The target is a GNAT family acetyltransferase from Bacillaceae.

Target sequence: MNYSTASLKGEDLVSCVELFRTIFQSAPWLESWSVPAVEERLRDLMNTPKSFGLALYAEGKMIGFTIGNSRRTSGGWNFYIAEFCIDNRLQGRGAGSFLMRSLEEFLEEKGVSSINLLTSHAGDAADFYIKNGFVEKENRIVMVKQT

Starting antibody Fv, numbered sequentially along each chain: VH: QVQLQQSDAELVKPGASVKISCKASGYTFSSKFYHWAKQKPEQGLEWIGYIDAYSGITKYNEKFKGKATLTADKSSSTAYMQLNSLTSEDSAVYFCKRGNVLHWGQGTTLTVSS VL: DIQMTQSPASLSVSVGETVTITCRASENIQIWVAWYQQKQGKSPQLLVYAADTLKDGVPSRFSGSGSGTQYSLKINSLQSEDFGSYYCQHYTSPPFTFGGGTRLEIK

This is the structural model for those sequences.
Amino acid sequence: MNYSTASLKGEDLVSCVELFRTIFQSAPWLESWSVPAVEERLRDLMNTPKSFGLALYAEGKMIGFTIGNSRRTSGGWNFYIAEFCIDNRLQGRGAGSFLMRSLEEFLEEKGVSSINLLTSHAGDAADFYIKNGFVEKENRIVMVKQT
Amino acid sequence: QVQLQQSDAELVKPGASVKISCKASGYTFSSKFYHWAKQKPEQGLEWIGYIDAYSGITKYNEKFKGKATLTADKSSSTAYMQLNSLTSEDSAVYFCKRGNVLHWGQGTTLTVSS
Amino acid sequence: DIQMTQSPASLSVSVGETVTITCRASENIQIWVAWYQQKQGKSPQLLVYAADTLKDGVPSRFSGSGSGTQYSLKINSLQSEDFGSYYCQHYTSPPFTFGGGTRLEIK
């Protein structure tokens, strides 16, 4: 596949919303997303301090994207991946790994020394990140309180 | 410490091909992108393309499609650029670089002369 | 393709002066612009990336600014070692085009 990436711009929002809904409303996720809800989420992510995102293209079509932001830590700069998604039809063809390597090129230039995210076991997501050099942090947990 | 060592200057005849090398040290070669640029005094710098050393996926400036071919050899930690069907317009200094903006090789001067 | 229009093409100035070099992009490149210095016979050297981030080891008399389509490199209190050529480059999406360059010469 002939992949390329470009930094996300405000005008990419419409394409990102369409792609996000297509991906996450399909198996295995089967989530219900309105256009306004996705637009709000992605616009907020793009406007987060120190935000950065990339769009992934194949043959001129956006087939994936990632958005996150940099955060200062005691050990340097950390990048939190808030969204990372690839068109379901292209999974297993190196698209996600190419997007990740492209992201790492920009992050190295920004002085980022670590990347983190939250993921589930649905759709082999954990295996993808392990293949791309991530390790599970067994001493961290997610705590939820209903309000 | 990142270092990019390019092959020596070349003097070649029109119509020939040449392969310029860019040997990387100081980091993992196959996890990085390698870019190439051309510089002529009157025309400044031109971006030729890049290669993802891990996958071999390339992207070319349309101007250089058919002229340049980018490859990477993981076993020798070396990126290559082959230039075909050489003409005097190909006479230039060619640079490799690691990443979008970061480290540059020292340059390789190509002279195409009859 | 995104075109980078760099100006001026050349500049003749004295040590101690302040210089501003500009690049205009043909479309929004957000902040993804780099500035390079090149001495004769040498490879380009990164000065500034992401519009305003100074590379480690670059003197603080260099600074970058801009957003959208308009970007500048400023050199305060020029030193004798600052003479040479300067280039901008965007890196938002391929092709990653360069500006035409600015030759900075001693007056």
């Amino acid at each position: 596949m002939n992949y390329s990436t470009a930094s996300l711009k405000g005008e990419d929002l419409v394409s990102c919303v369409e792609l996000f809904r297509t991906i996450f409303q399909s198996a295995p996720w089967l989530e219900s997303w309105s256009v306004p809800a996705v637009e709000e989420r992605l616009r907020d992510l793009m406007n987060t301090p120190k935000s950065f995102g990339l769009a992934l293209y194949a043959e001129g079509k956006m087939i994936g994207f990632t958005i996150g932001n940099s955060r200062r830590t005691s050990g340097g700069w950390n990048f939190y991946i808030a969204e990372f998604c690839i068109d379901n039809r292209l999974q297993g063809r190196g698209a996600g790994s190419f997007l990740m390597r492209s992201l790492e090129e920009f992050l190295e230039e920004k002085g980022v020394s670590s990347i983190n995210l939250l993921t589930s076991h649905a759709g082999d997501a954990a295996d993808f990140y392990i293949k791309n050099g991530f390790v599970e942090k067994e001493n961290r947990i997610v705590m939820v309180k209903q309000t | 410490q990142v270092q990019l060592q390019q092959s020596d200057a070349e003097l070649v005849k029109p119509g020939a091909s040449v392969k310029i090398s860019c040997k990387a040290s100081g980091y993992t070669f196959s996890s990085k992108f390698y870019h190439w640029a051309k510089q002529k005094p009157e025309q400044g710098l031109e971006w030729i393309g890049y290669i993802d050393a891990y996958s071999g996926i390339t992207k070319y400036n349309e101007k250089f499609k058919g002229k340049a071919t980018l490859t990477a050899d993981k076993s020798s930690s070396t990126a290559y650029m082959q230039l075909n069907s050489l003409t005097s317009e190909d006479s230039a200094v060619y640079f490799c670089k690691r990443g979008n903006v970061l480290h540059w090789g020292q340059g390789t001067t190509l002279t195409v002369s009859s | 393709d995104i075109q980078m229009t760099q100006s001026p093409a050349s500049l003749s100035v004295s040590v101690g002066e302040t210089v501003t070099i500009t690049c205009r992009a043909s479309e929004n490149i957000q902040i993804w612009v780099a500035w390079y210095q090149q001495k004769q016979g040498k490879s380009p050297q990164l000065l500034v990336y992401a519009a305003d981030t100074l590379k480690d080891g670059v003197p603080s008399r260099f600074s970058g600014s801009g957003s959208g389509t308009q970007y500048s490199l400023k050199i305060n209190s020029l030193q004798s070692e600052d003479f040479g050529s300067y280039y901008c480059q965007h890196y938002t999406s391929p092709p990653f085009t360069f500006g035409g360059g600015t030759r900075l010469e001693i007056k």

All structures and outcomes here are computed predictions, not laboratory measurements.

## Step 1

Q: What do heavy-chain S55→G and R98→Y do together with light-chain Y49→F?

A: The predicted effect is negative, so the parent, the best design so far, stays. Heavy-chain S55 has little contact to lose, but uncharged Y98 forfeits the salt bridge to target E108, and heavy-chain L102 also leaves E108. Lacking a hydroxyl, light-chain F49 drops the hydrogen bond to target E109's backbone. The lost charge pair is a plausible cause, though no edit is isolated.

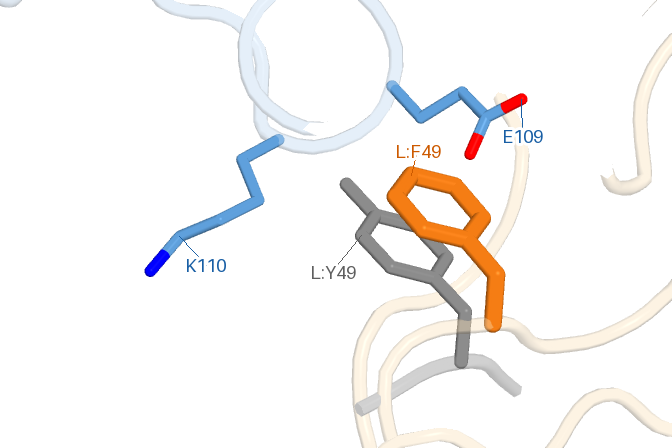
Light-chain Y49→F near target E109 and K110, with the old side chain gray, the new one orange and target residues blue. Throughout, dashed lines are the polar contacts of just the one model drawn; some don't hold up in repeat predictions, and the text doesn't count them.

## Step 2

Q: How do heavy-chain N100→R and L102→F fare with light-chain S93→A?

A: Predicted affinity decreases sharply, and the parent stays. In heavy-chain CDR-H3, R100 reaches target F106 and forms a salt bridge with E105, but keeps only its backbone hydrogen bond to E109. Neighboring F102 loses target E108. Light-chain A93 still touches target A6. The new charge pair apparently cannot replace the original fit around E108 and E109.

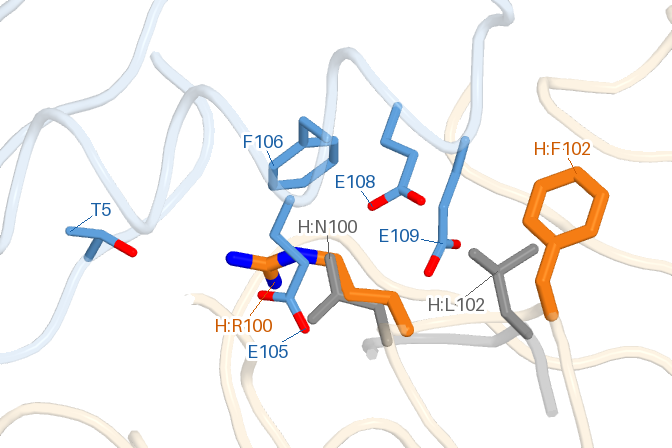
Heavy-chain N100→R and L102→F near target E105, F106, E108 and E109.

## Step 3

Q: What follows from light-chain T92→Q alone?

A: Computed binding goes up, making this the new parent. This CDR-L3 residue keeps its backbone-to-backbone hydrogen bond with target S7. The longer, amide-tipped glutamine adds another to that backbone and rests against S7 and K9, which probably explains the gain. Heavy-chain N100 also picks up target F106.

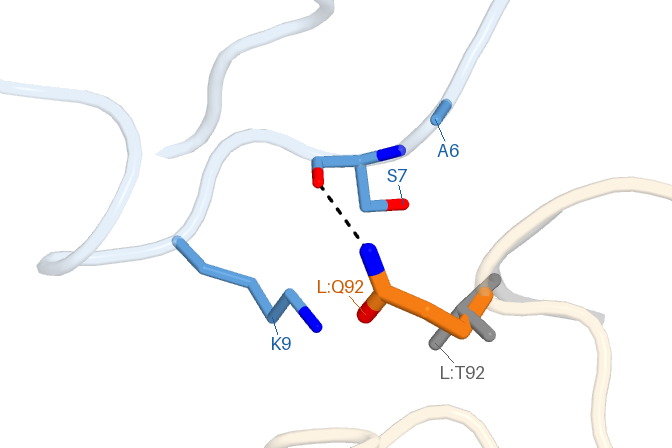
Light-chain T92→Q near target A6, S7 and K9.

## Step 4

Q: What happens with heavy-chain N100→S and L102→V plus light-chain P94→K?

A: The set is predicted to be severely damaging and is dropped. No reliable binding arrangement emerges, so new contacts are unknown. In the parent, heavy-chain N100 hydrogen-bonds to target E109 and L102 lies against E108 and E109; shorter side chains may fall short. Light-chain P94 only grazes target T5.

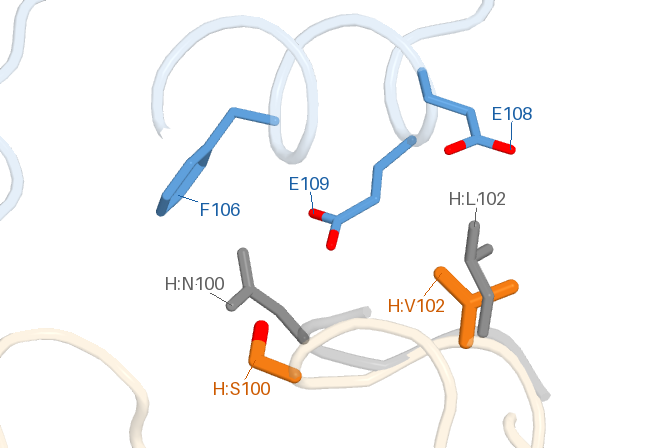
Heavy-chain N100→S and L102→V overlaid on the parent's pose, near target F106, E108 and E109.

## Step 5

Q: What about heavy-chain K32→Y and D52→E with light-chain N28→D?

A: Computed binding goes down steeply, with no trustworthy placement, and the parent stays. Two parent salt bridges are at stake: heavy-chain K32 with target E108, and heavy-chain D52 with target R101. Tyrosine removes the first charge, while glutamate lengthens the second side chain. Light-chain N28 binds target K9 through backbone, which aspartate could in principle preserve.

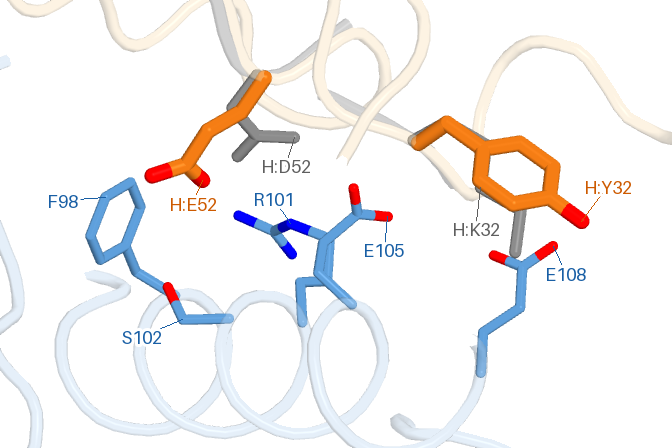
Heavy-chain K32→Y and D52→E overlaid on the parent's pose, near target F98, R101 and E108.

## Step 6

Q: How does the design respond to heavy-chain K32→R, D52→N and Y54→S?

A: The predicted effect is strongly negative, the docking is uncertain, and the edits are discarded. Arginine keeps the charge that pairs with target E108 but changes its shape. In CDR-H2, the other edits remove an acid and a ring that both meet target R101, possibly leaving it poorly partnered.

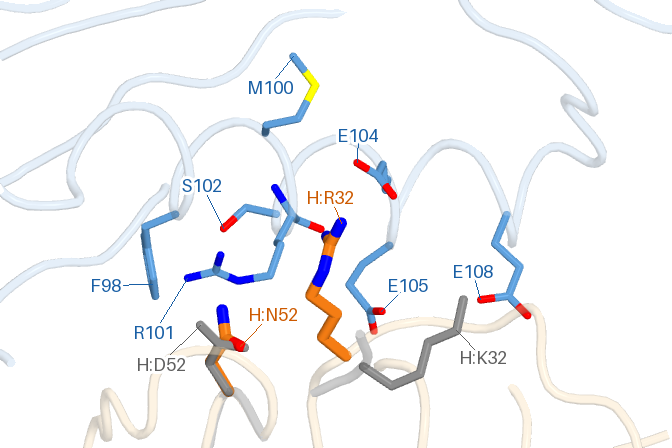
Heavy-chain K32→R and D52→N overlaid on the parent's pose, near target F98, R101 and E108.

## Step 7

Q: What comes of heavy-chain V101→I with light-chain Q30→S?

A: The pair is predicted to be advantageous and becomes the parent. Heavy-chain I101 meets target E109 as valine does, with one more carbon. Light-chain S30 gives up contact with target K9 and a hydrogen bond to L8's backbone. Elsewhere, heavy-chain R98 gains a salt bridge to target E105, while heavy-chain N100 leaves F106 and light-chain Y49 loses its hydrogen bond. These mixed changes do not clearly explain the gain.

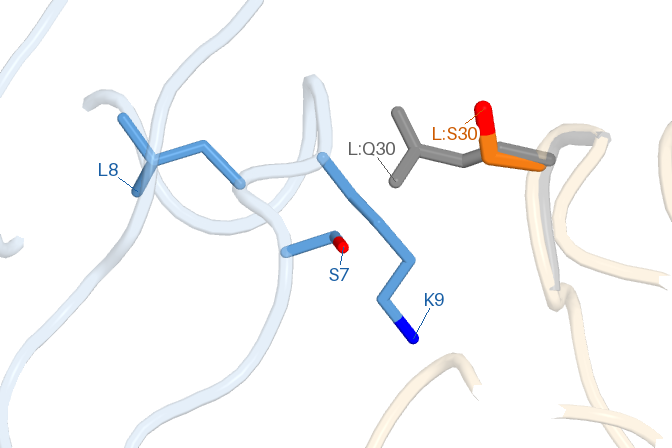
Light-chain Q30→S near target S7, L8 and K9.

## Step 8

Q: What do heavy-chain Y54→E and K59→F do alongside light-chain Y49→F?

A: Predicted affinity increases, and all three carry forward in the new parent. Partners are unchanged: heavy-chain E54 lies against target R101, heavy-chain F59 against target S4, and light-chain F49 only brushes target E109. An acid may suit positively charged R101 even without a salt bridge, but no single edit can be credited.

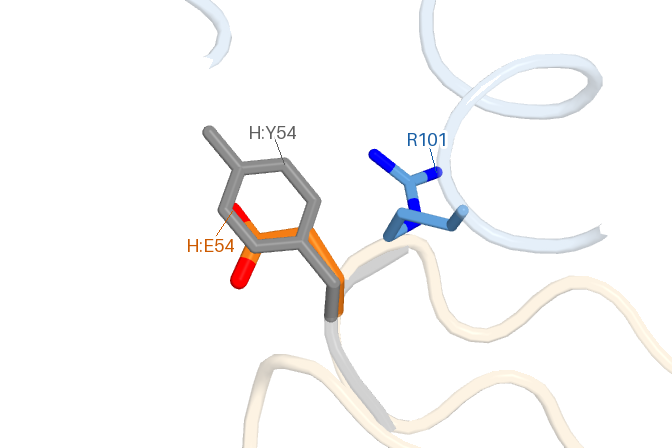
Heavy-chain Y54→E beside target R101.

## Step 9

Q: What is the effect of heavy-chain K32→N by itself?

A: It is computed to be highly unfavorable, so the parent stands. In CDR-H1, lysine forms a salt bridge with target E108, which the short, neutral asparagine scarcely reaches. Heavy-chain R98 also loses its bridge to target E105, and heavy-chain N100 shifts partly from E109 toward E105. The lysine seems to anchor this acidic helix, and its loss may also contribute in steps 5 and 6.

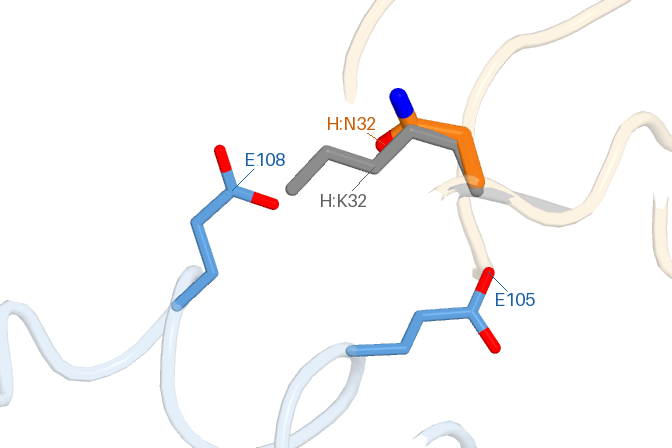
Heavy-chain K32→N near target E105 and E108.

## Step 10

Q: How does heavy-chain F33→L fare?

A: Computed binding goes down, and phenylalanine stays. Its ring spans target F98, R101, S102 and E105. Leucine keeps only the packing on F98 and adds a backbone hydrogen bond to E105. New contacts from heavy-chain Y50 and light-chain P94 do not make up the difference, suggesting this helix face favors a broad ring.

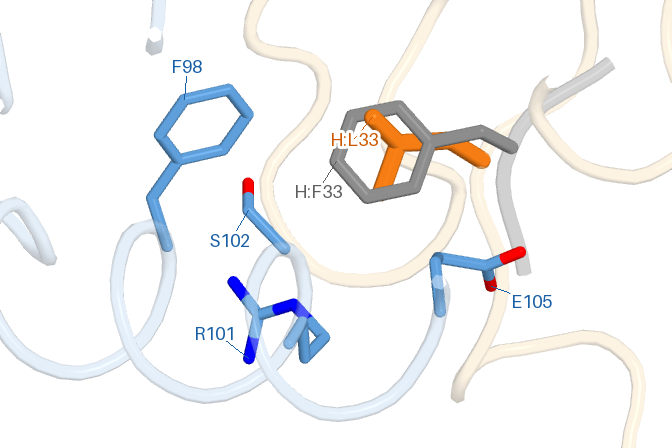
Heavy-chain F33→L near target F98, R101, S102 and E105.

## Step 11

Q: What happens with heavy-chain I57→V and N100→D plus light-chain Q92→A?

A: Predicted affinity decreases greatly, no dependable complex emerges, and the parent remains. Heavy-chain I57 covers target Y3 and F98, where valine offers less surface. Heavy-chain D100 would put an acid beside target E109, and light-chain A92 lacks the amide that bonds to target S7. Any of these could contribute.

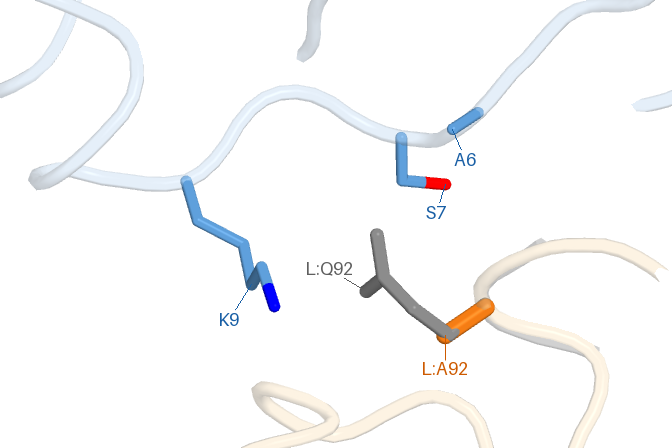
Light-chain Q92→A overlaid on the parent's pose, near target A6, S7 and K9.

## Step 12

Q: What about heavy-chain N100→H and I101→K with light-chain P94→L?

A: The combination is computed to be very unfavorable and is set aside, with its binding position unresolved. Both heavy-chain edits replace residues that contact target E109, whereas light-chain P94 is peripheral. Every set replacing heavy-chain N100 has fared much worse, hinting that asparagine fits best, although other edits always accompany the change.

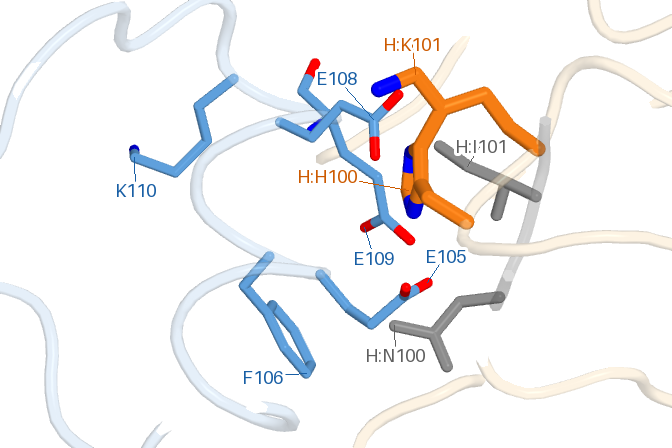
Heavy-chain N100→H and I101→K overlaid on the parent's pose, near target E105, E108 and E109.

## Step 13

Q: What does heavy-chain F59→Y do?

A: It is predicted to be tolerated, without clear gain, so the parent is kept. Either ring rests on target S4, and the added hydroxyl finds no target hydrogen bond.

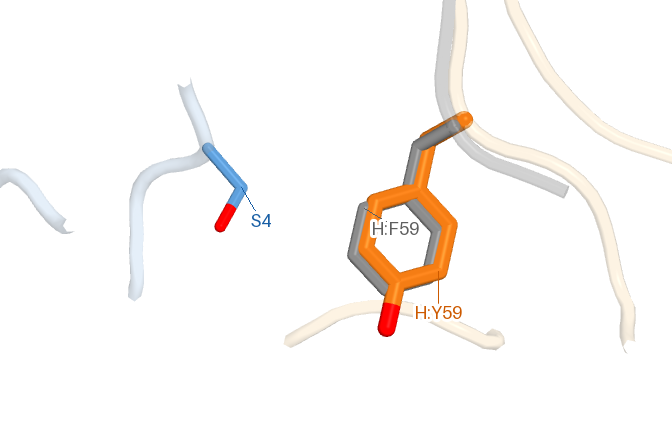
Heavy-chain F59→Y beside target S4.

## Step 14

Q: What follows from heavy-chain Y27→F with light-chain E27→D?

A: Computed binding is about level, and the parent stays. Neither heavy-chain ring holds a lasting target contact, and the shorter light-chain acid loses only a glancing touch on target K9. Heavy-chain R98 loses its bridge to target E105, which suggests that bridge is dispensable.

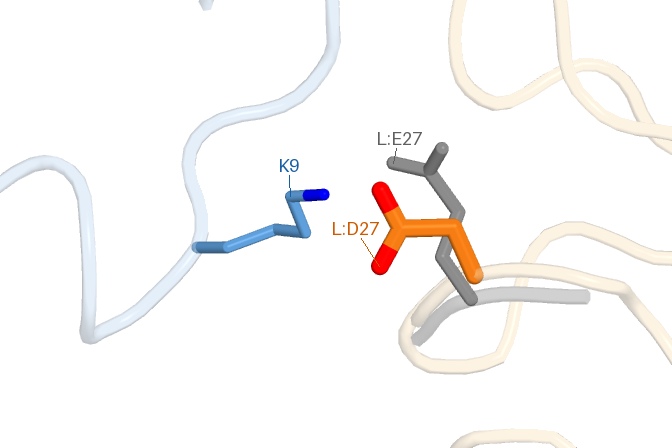
Light-chain E27→D near target K9.

## Step 15

Q: How does heavy-chain S31→T fare?

A: The predicted effect is neutral, leaving the parent in place. Both small hydroxyl side chains just skim target R101 and E105, so the extra methyl probably has little to act on.

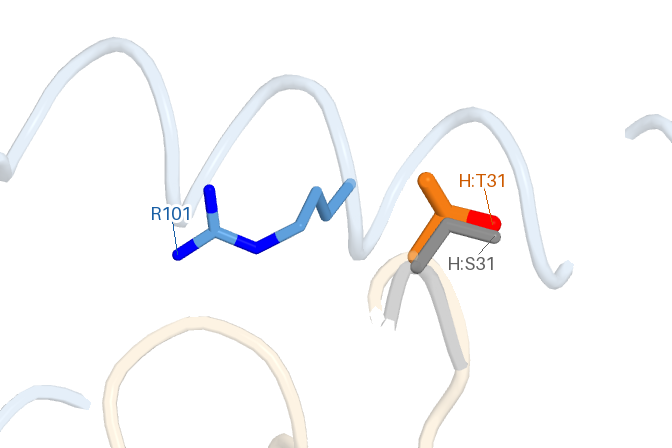
Heavy-chain S31→T near target R101.

## Step 16

Q: What comes of heavy-chain E54→I with light-chain S93→Y?

A: The pair is predicted to be damaging and is not kept. Heavy-chain I54 still meets target R101, now without a complementary charge, and light-chain Y93 still meets target A6. However, heavy-chain K32 loses its salt bridge to target E108, and heavy-chain R98 its bridge to E105. Lost charge or added bulk may shift the antibody.

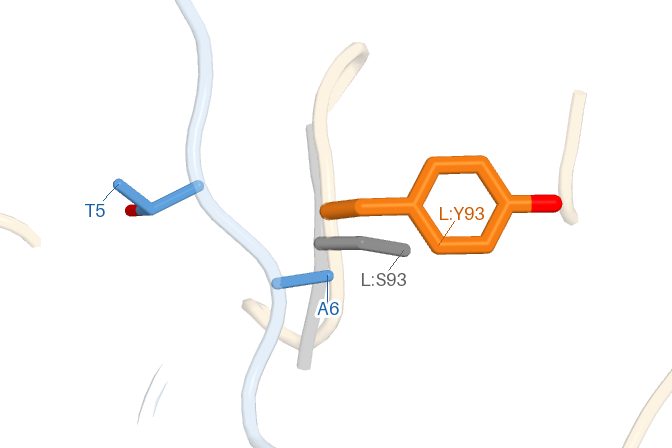
Light-chain S93→Y near target T5 and A6.

## What this target wants

The best design comes from step 8, with a confidently modelled interface and far better predicted binding than the start. It carries heavy-chain Y54→E, K59→F and V101→I, and light-chain Q30→S, Y49→F and T92→Q.

Final sequence: VH: QVQLQQSDAELVKPGASVKISCKASGYTFSSKFYHWAKQKPEQGLEWIGYIDAESGITFYNEKFKGKATLTADKSSSTAYMQLNSLTSEDSAVYFCKRGNILHWGQGTTLTVSS VL: DIQMTQSPASLSVSVGETVTITCRASENISIWVAWYQQKQGKSPQLLVFAADTLKDGVPSRFSGSGSGTQYSLKINSLQSEDFGSYYCQHYQSPPFTFGGGTRLEIK

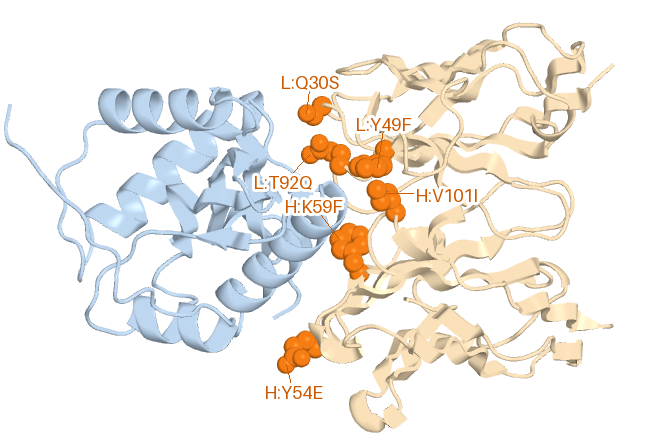
The final complex, with the target pale blue, the binder pale orange and side chains that differ from the start as orange spheres.

Against the target's acidic helix, the predictions favor heavy-chain K32 and R98 pairing with E108, and heavy-chain N100, I101 and L102 fitting around E109. Further along that helix, they favor an aromatic heavy-chain F33 and acidic heavy-chain D52 and E54 near target R101. Of these, only K32 and F33 are tested singly.

On the target's N-terminal strand, the predictions favor light-chain Q92 hydrogen-bonding to S7 and accept either phenylalanine or tyrosine at heavy-chain 59. Light-chain W32 and Y91, never edited, supply aromatic contact with target F106.

The predictions argue against neutralizing heavy-chain K32, shrinking heavy-chain F33 or, less certainly, replacing heavy-chain N100. Conservative swaps at the rim change little.